The target is a GAF domain-containing protein from Cohnella.

Target sequence: MIEQGIREAILAILATLRAELGCDFCAIGLTEAPLLNLRWPVASGQTNERYAGISEKPGRGLSASVLKIGRAMPFSMPELLYSRRLQEYPLLLAEDLRAAYAVPLYFGHSPSGILIAGDRRKRVYRTDERRIVAAAGERIAALLTGLSSAGSM

Starting minibinder: SILTNEELAAKLRDIKREGETMTLAEINEILKNHDLWVFIKDNDGNYGQYDEDADEDADFIDDDDELVIQAVFFDDDGNFVLFLTIKGQQ

This is the structural model for those sequences.
Amino acid sequence: MIEQGIREAILAILATLRAELGCDFCAIGLTEAPLLNLRWPVASGQTNERYAGISEKPGRGLSASVLKIGRAMPFSMPELLYSRRLQEYPLLLAEDLRAAYAVPLYFGHSPSGILIAGDRRKRVYRTDERRIVAAAGERIAALLTGLSSAGSM
Amino acid sequence: SILTNEELAAKLRDIKREGETMTLAEINEILKNHDLWVFIKDNDGNYGQYDEDADEDADFIDDDDELVIQAVFFDDDGNFVLFLTIKGQQ
């Protein structure tokens, strides 16, 4: 559903983000009409193609924590396991992410996507690194907003 | 002499069993010498990852607080994990 040129631009942003952070994995998630399930159309650093088949229902996992609330937040696999919520995070499971930081993407009236960065090892995303992820998210949202504006008029 | 992670885990389990508490300074010393995950329950009842160097969200912890060990374990991948609460919290 993403135009190939925009897809390539997003992939370049994700690859740059991975290099800047030194993280293992980055991806964007977008809600898909009509059910608004969260899909993962673009990733960088994946070890397999399982991410592309993930469809997350609204109201759980990343959709409930990042999209519904509209706030950036970190995730830690040991905490999710301890709180018995890990099964709600199939992307973390598919890519074996031990730590992650996710930000909402705003292009429309409410957040409609997610940018996530993650590592297959212990990591704390510090203030400067969180800012880097947020800035990349803003650039990606601008690309997606430009596509939506051009297409709808 | 610095303990191995296994020796430290055994010591932490003994502290938990005896009902003893720890200080934030002791947790920071452990983090200096060991690679482990530390989670501390906040005032809203949620566990957040604690790290000495960049925890802007840890202002709810005072240096004099007594930290209670809730769990000590190695996960399926061998990661060393510690869960703490603040005594008298809530």

Nothing here is measured: all structures and all effects on binding are a model's predictions.

## Mutant 1: Y47F, A58D

Binder Y47, on strand 2, rests against target Y82, while binder loop residue A58 has no lasting target contact. With Y47F and A58D, the design ranks far worse than the start, which remains the current lead. No reliable pose emerges, so contacts cannot show whether the lost hydroxyl or the added charge is responsible.

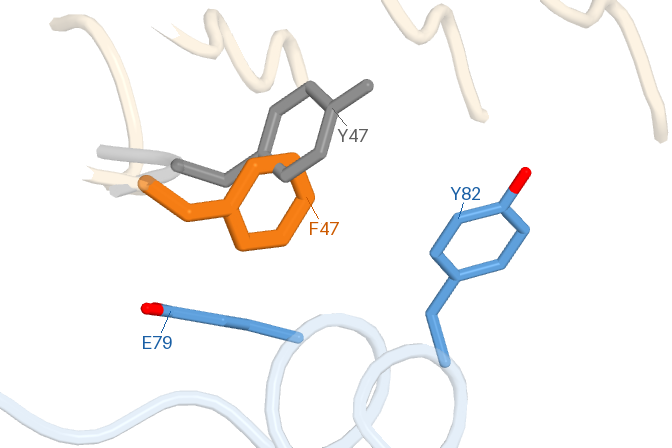
Y47F beside target E79 and Y82, with the old side chain in gray, the new one in orange and target residues in blue. The close-ups each come from a single predicted structure, whose polar contacts are dashed; the discussion ignores those that don't recur across predictions.

## Mutant 2: F73N

F73N replaces a strand 3 ring that lies against target Y82 with a small polar amide. The mutant is far superior by the score and becomes the current lead.

N73 only grazes Y82, and binder Y47 now reaches target E79. Binder L36 loses its backbone hydrogen bond to target K122. Binder D77 stops packing against target R98, keeping their salt bridge, and no longer sits near the like-charged target D96. Removing the ring may let the binder settle with less crowding and repulsion.

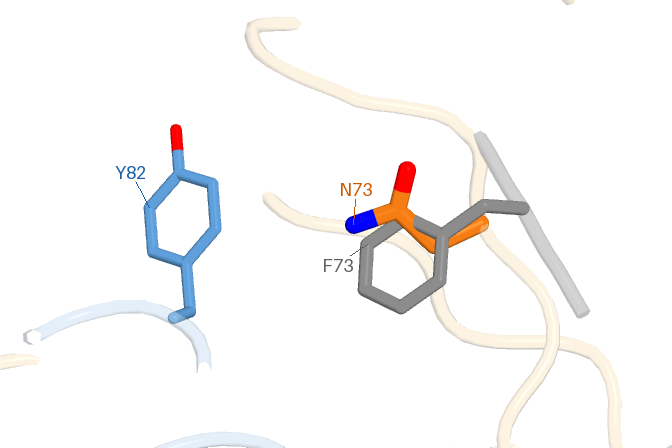
F73N next to target Y82.

## Mutant 3: F39S

Binder F39, on strand 1, covers target S76, P78 and E79, where a strand leads into a helix. F39S is expected to hurt badly and is dropped. The binder can no longer be placed with confidence, probably because serine is too small and polar to replace the ring's packing.

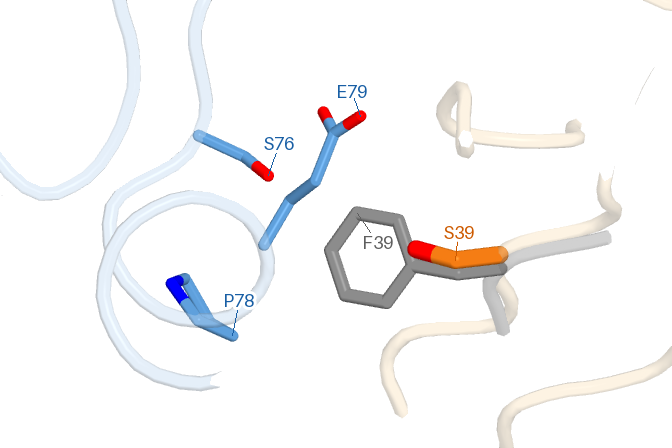
F39S with target S76, P78 and E79.

## Mutant 4: W37E

W37E puts an acid on strand 1 in place of an indole spanning target S76, P78, R98 and K122. It ranks far worse than the current lead.

E37 stays against K122 and forms a salt bridge with R98, but binder D77 loses its own bridge to that arginine. Binder D35 adds a backbone hydrogen bond to K122. These polar exchanges apparently cannot repay the packing lost over S76 and P78.

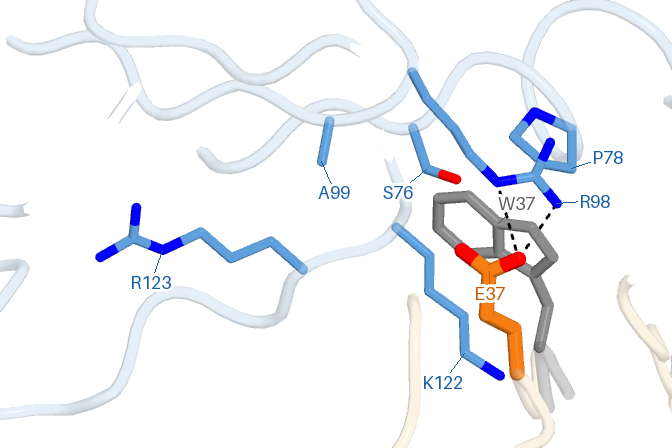
W37E among target residues including S76, P78, R98 and K122.

## Mutant 5: D77A, V81L

D77A removes the loop acid paired with target R98, and V81L enlarges a strand 4 residue touching target P78. By the score, the pair is far inferior, and neither edit is kept.

A77 scarcely reaches R98, while L81 still meets P78. Binder W37 loses target S76, and binder L36 regains its backbone bond to target K122. An unpaired R98 or crowding around P78 could be the cause, but the edits are not separated.

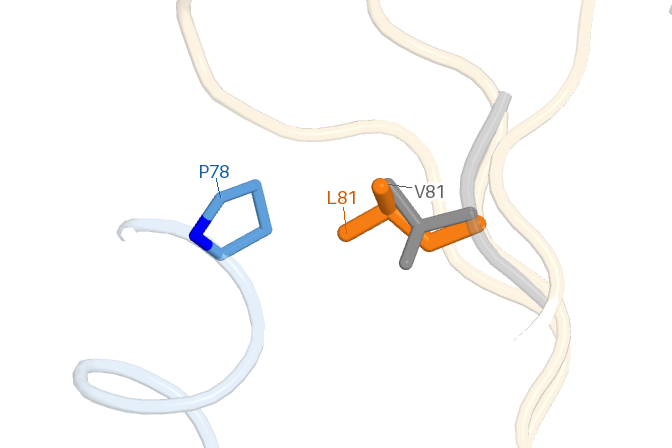
V81L beside target P78.

## Mutant 6: Y47F

Y47F, now alone, takes the hydroxyl off a ring touching target E79 and Y82. The ranking hardly moves, and the current lead stays. F47 keeps Y82 but loses E79, suggesting that the hydroxyl is dispensable. That points toward A58D in mutant 1, although that design also lacks F73N.

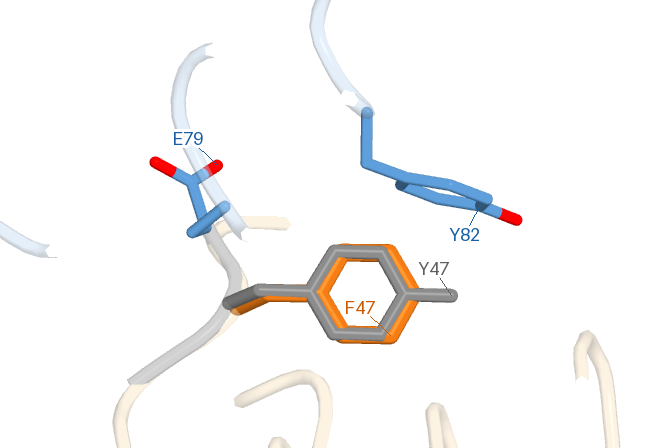
Y47F with target E79 and Y82.

## Mutant 7: D35E, E56N

Both edits fall in binder loops, where D35 forms a salt bridge with target K122 and E56 brushes target T127. Together, D35E and E56N are expected to make little difference and are not retained.

E35 preserves the bridge, N56 has no stable contact, and binder L36 recovers its backbone bond to K122. The flexible lysine seems to accept either length of acid.

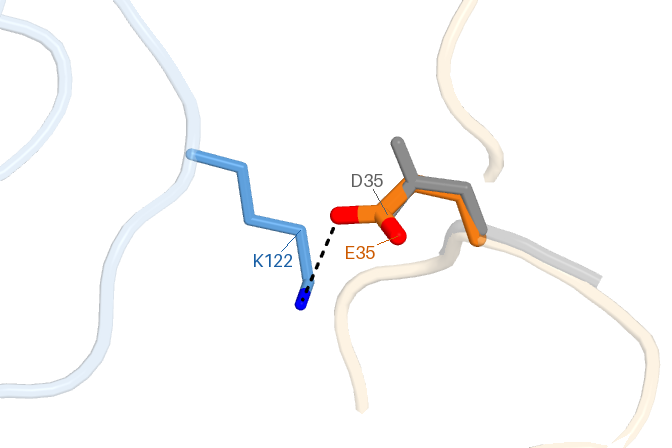
D35E next to target K122.

## Mutant 8: A54T, D77K

A54T alters a loop residue with no consistent target contact, while D77K reverses the charge paired with target R98. The mutant ranks about level with the current lead, which stands.

T54 packs against target V124. K77 lies against R98 despite their like charges, and binder D75 takes over the salt bridge. That handover, not seen in mutant 5, may explain why D77 is expendable here.

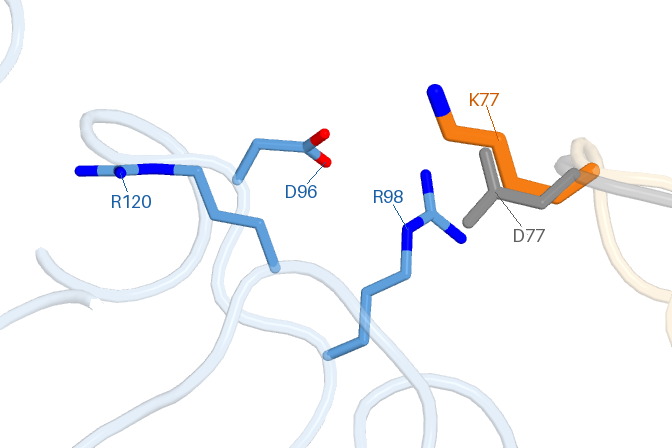
D77K near target D96, R98 and R120.

## Mutant 9: D59Y, F83V

Binder loop residue D59 has no regular partner on the target, whereas F83, on strand 4, sits against target E79 and Y82. D59Y with F83V ranks much worse and is discarded. The pose is too uncertain to read. Valine plausibly leaves the target helix poorly covered, though D59Y may contribute.

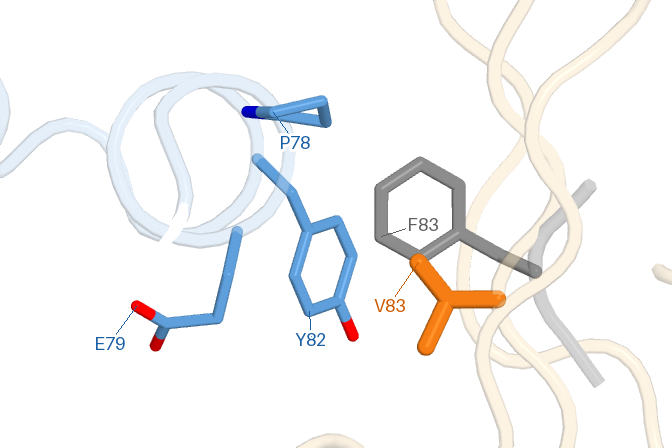
F83V with target P78, E79 and Y82.

## Mutant 10: E18K, F80V

E18K reverses a charge on binder helix 1, and F80V shrinks a strand 4 side chain. Neither original residue steadily touches the target. The combination is expected to help and becomes the current lead. The new residues make no steady target contact either, so contacts do not explain the gain.

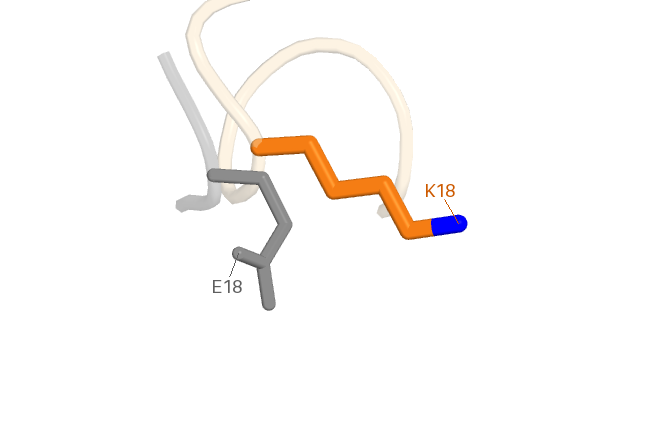
E18K, with no target residue near enough to draw.

## Mutant 11: F39Y, D53Q

F39Y adds a hydroxyl to the ring over target S76, P78 and E79, and D53Q changes a loop residue that skims target R126. The result is far inferior by the score and is set aside.

Y39 retains the packing and hydrogen-bonds to S76, while Q53 packs and hydrogen-bonds with R126. However, binder W37 loses its contact with S76, and binder Q49 its hydrogen bond there. The hydroxyl may displace the serine's existing partners, though D53Q cannot be excluded. New hydrogen bonds need not mean a better design.

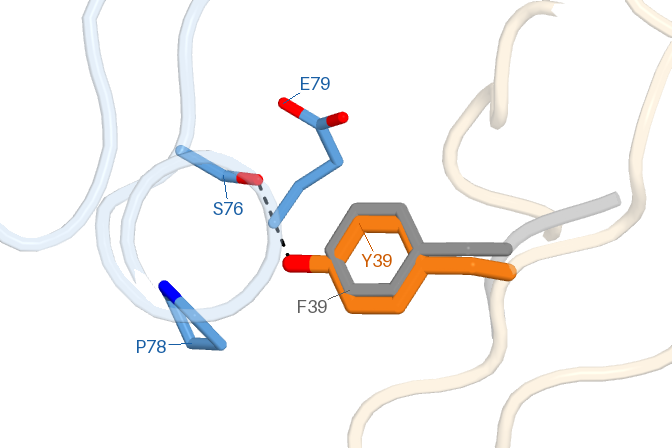
F39Y beside target S76, P78 and E79.

## Mutant 12: Y47M, F83Y

Binder Y47 and F83 both lean on target E79 and Y82. Combining Y47M with F83Y is expected to hurt considerably, so the current lead holds.

M47 keeps both partners. Y83 keeps Y82 but trades E79 for a hydrogen bond to the backbone of target P78. Binder A71 loses Y82, and binder Q49 loses its bond to target S76. Accommodating the hydroxyl may shift the binder's sheet, but neither edit is tested alone.

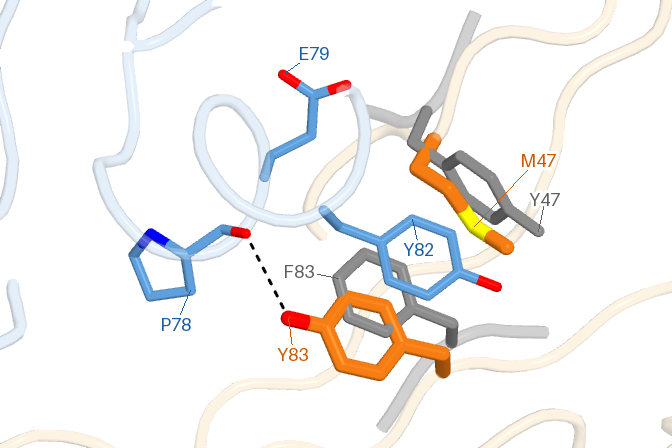
F83Y and Y47M with target P78, E79 and Y82.

## Mutant 13: F39W

F39W enlarges the ring facing target S76, P78 and E79. This mutant ranks far worse and is not kept. It yields no trustworthy pose, and the indole is probably too bulky. With the serine and tyrosine results, this suggests a site closely fitted to phenylalanine.

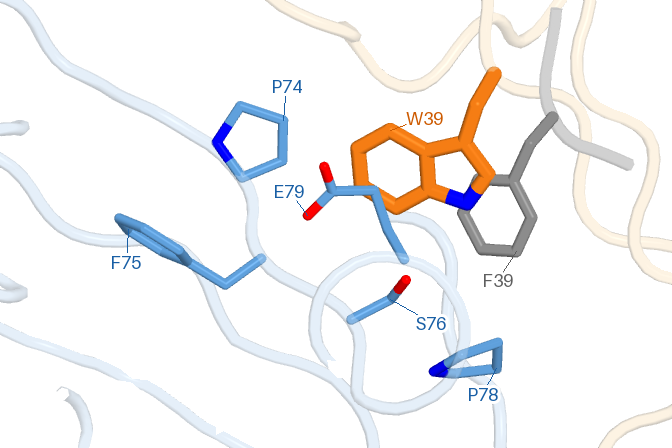
F39W among target P74, F75, S76, P78 and E79.

## Mutant 14: L36A, D75M

L36A trims a loop residue in marginal contact with target K122. D75M replaces a strand 3 acid that just reaches target P78. Superior by the score, this mutant is carried forward as the current lead.

A36 makes a backbone hydrogen bond to K122, and M75 packs against target P78 and R98. Binder D76 replaces D77 in the R98 salt bridge. Binder W37 loses target S76, and binder D51 its bridge to target R126. Methionine plausibly suits the proline ring and the arginine's aliphatic stem, although L36A may share the credit.

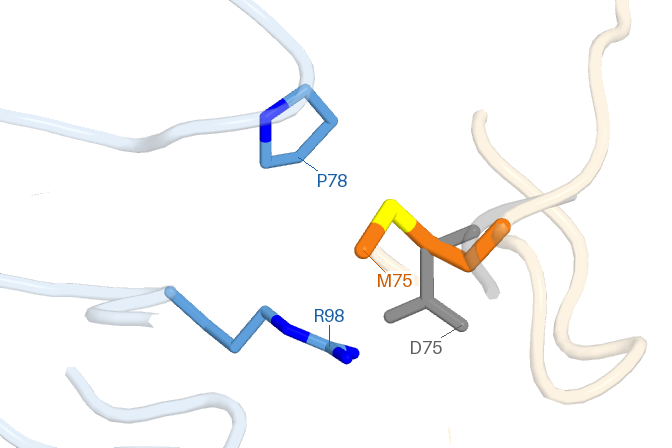
D75M beside target P78 and R98.

## Mutant 15: Y47F, E56D

In the current lead, binder E56 lies against target R126 and T127 and hydrogen-bonds to the T127 backbone, while binder Y47 touches target E79 and Y82. Y47F with E56D leaves the ranking essentially unchanged and is not adopted.

F47 again keeps only Y82, and the shorter D56 has no lasting contact. The glutamate's contacts therefore seem to contribute little here.

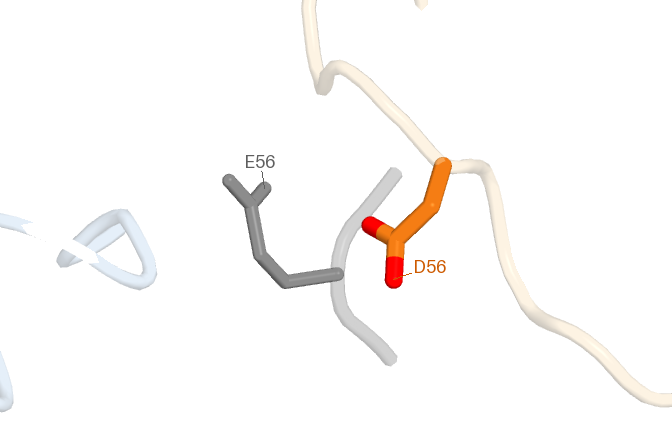
E56D, with the old binder superimposed on the new pose and no target residue close enough to draw.

## Mutant 16: Q70V

Binder Q70, on strand 3, makes only glancing contact with target Y82. Q70V ranks better and gives the new current lead.

V70 is just as peripheral, while binder D57 gains packing against target P74. Valine favors β-strands and may steady the sheet, but its own contacts do not account for the result.

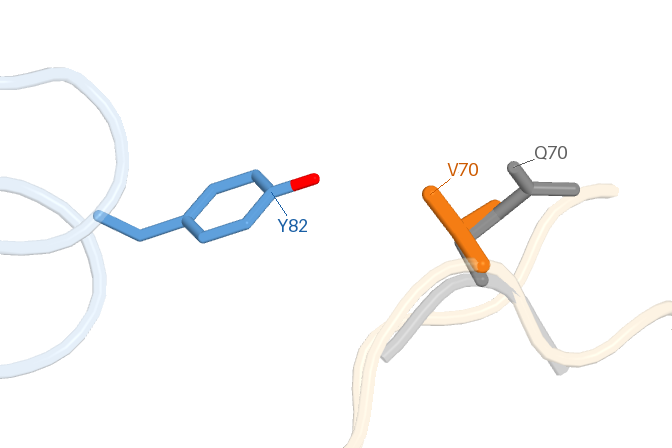
Q70V near target Y82.

## Mutant 17: E56Y

E56Y replaces the loop glutamate that packs against target R126 and T127 and now hydrogen-bonds to both the backbone and side chain of T127. The edit is expected to hurt and is dropped.

Y56 merely brushes target V124, and binder D55 picks up the T127 backbone bond. Since mutants carrying N56 or D56 hold their rank without steady contacts there, the ring's bulk is a likelier cause than the lost bonds alone.

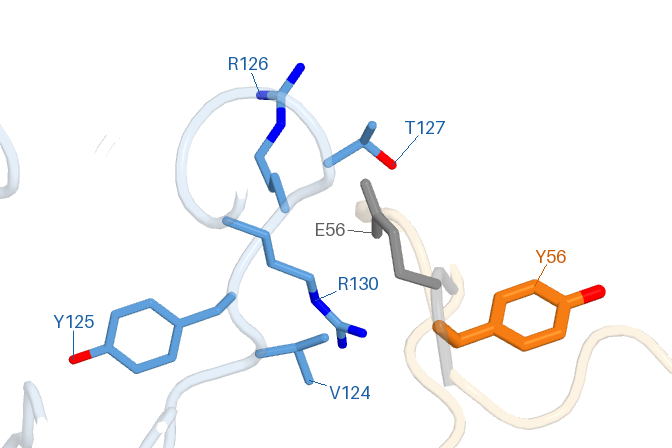
E56Y with target V124, Y125, R126, T127 and R130.

## What the predictions favor

The best design is mutant 16, carrying E18K, L36A, Q70V, F73N, D75M and F80V. It ranks far better than the start, and its interface is confidently predicted.

Final sequence: SILTNEELAAKLRDIKRKGETMTLAEINEILKNHDAWVFIKDNDGNYGQYDEDADEDADFIDDDDELVIVAVNFMDDGNVVLFLTIKGQQ

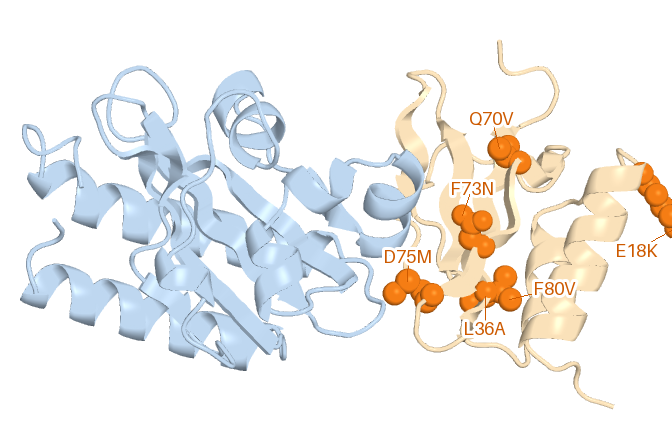
The final complex, with the target pale blue, the binder pale orange and side chains that differ from the start as orange spheres.

The predictions favor a binder sheet that lays closely fitted, largely nonpolar side chains over target S76, P78, E79 and Y82. Binder F39 and W37 have the clearest support. F83, V81 and M75 also fit, though their evidence comes from paired edits. Binder position 47 accepts tyrosine or phenylalanine against target Y82, which binder A71 also touches. At the edge of this patch, asparagine is preferred to phenylalanine at binder position 73, and valine to glutamine at 70.

Around that core, the favored design supplies polar partners. An acid at binder position 35 and the backbone at 36 meet target K122, an acid within binder positions 75 to 77 pairs with target R98, and binder Q49 hydrogen-bonds to target S76. The binder loop holding A54, E56 and D57 reaches target V124, R126, T127 and R130, and appears more tolerant of change.

The predictions disfavor shrinking or enlarging binder F39, exchanging W37 for an acid, and placing tyrosine at 56. Less certainly, they argue against leaving target R98 unpaired, or adding hydroxyls at binder positions 39 and 83, where new hydrogen bonds come with the loss of existing contacts.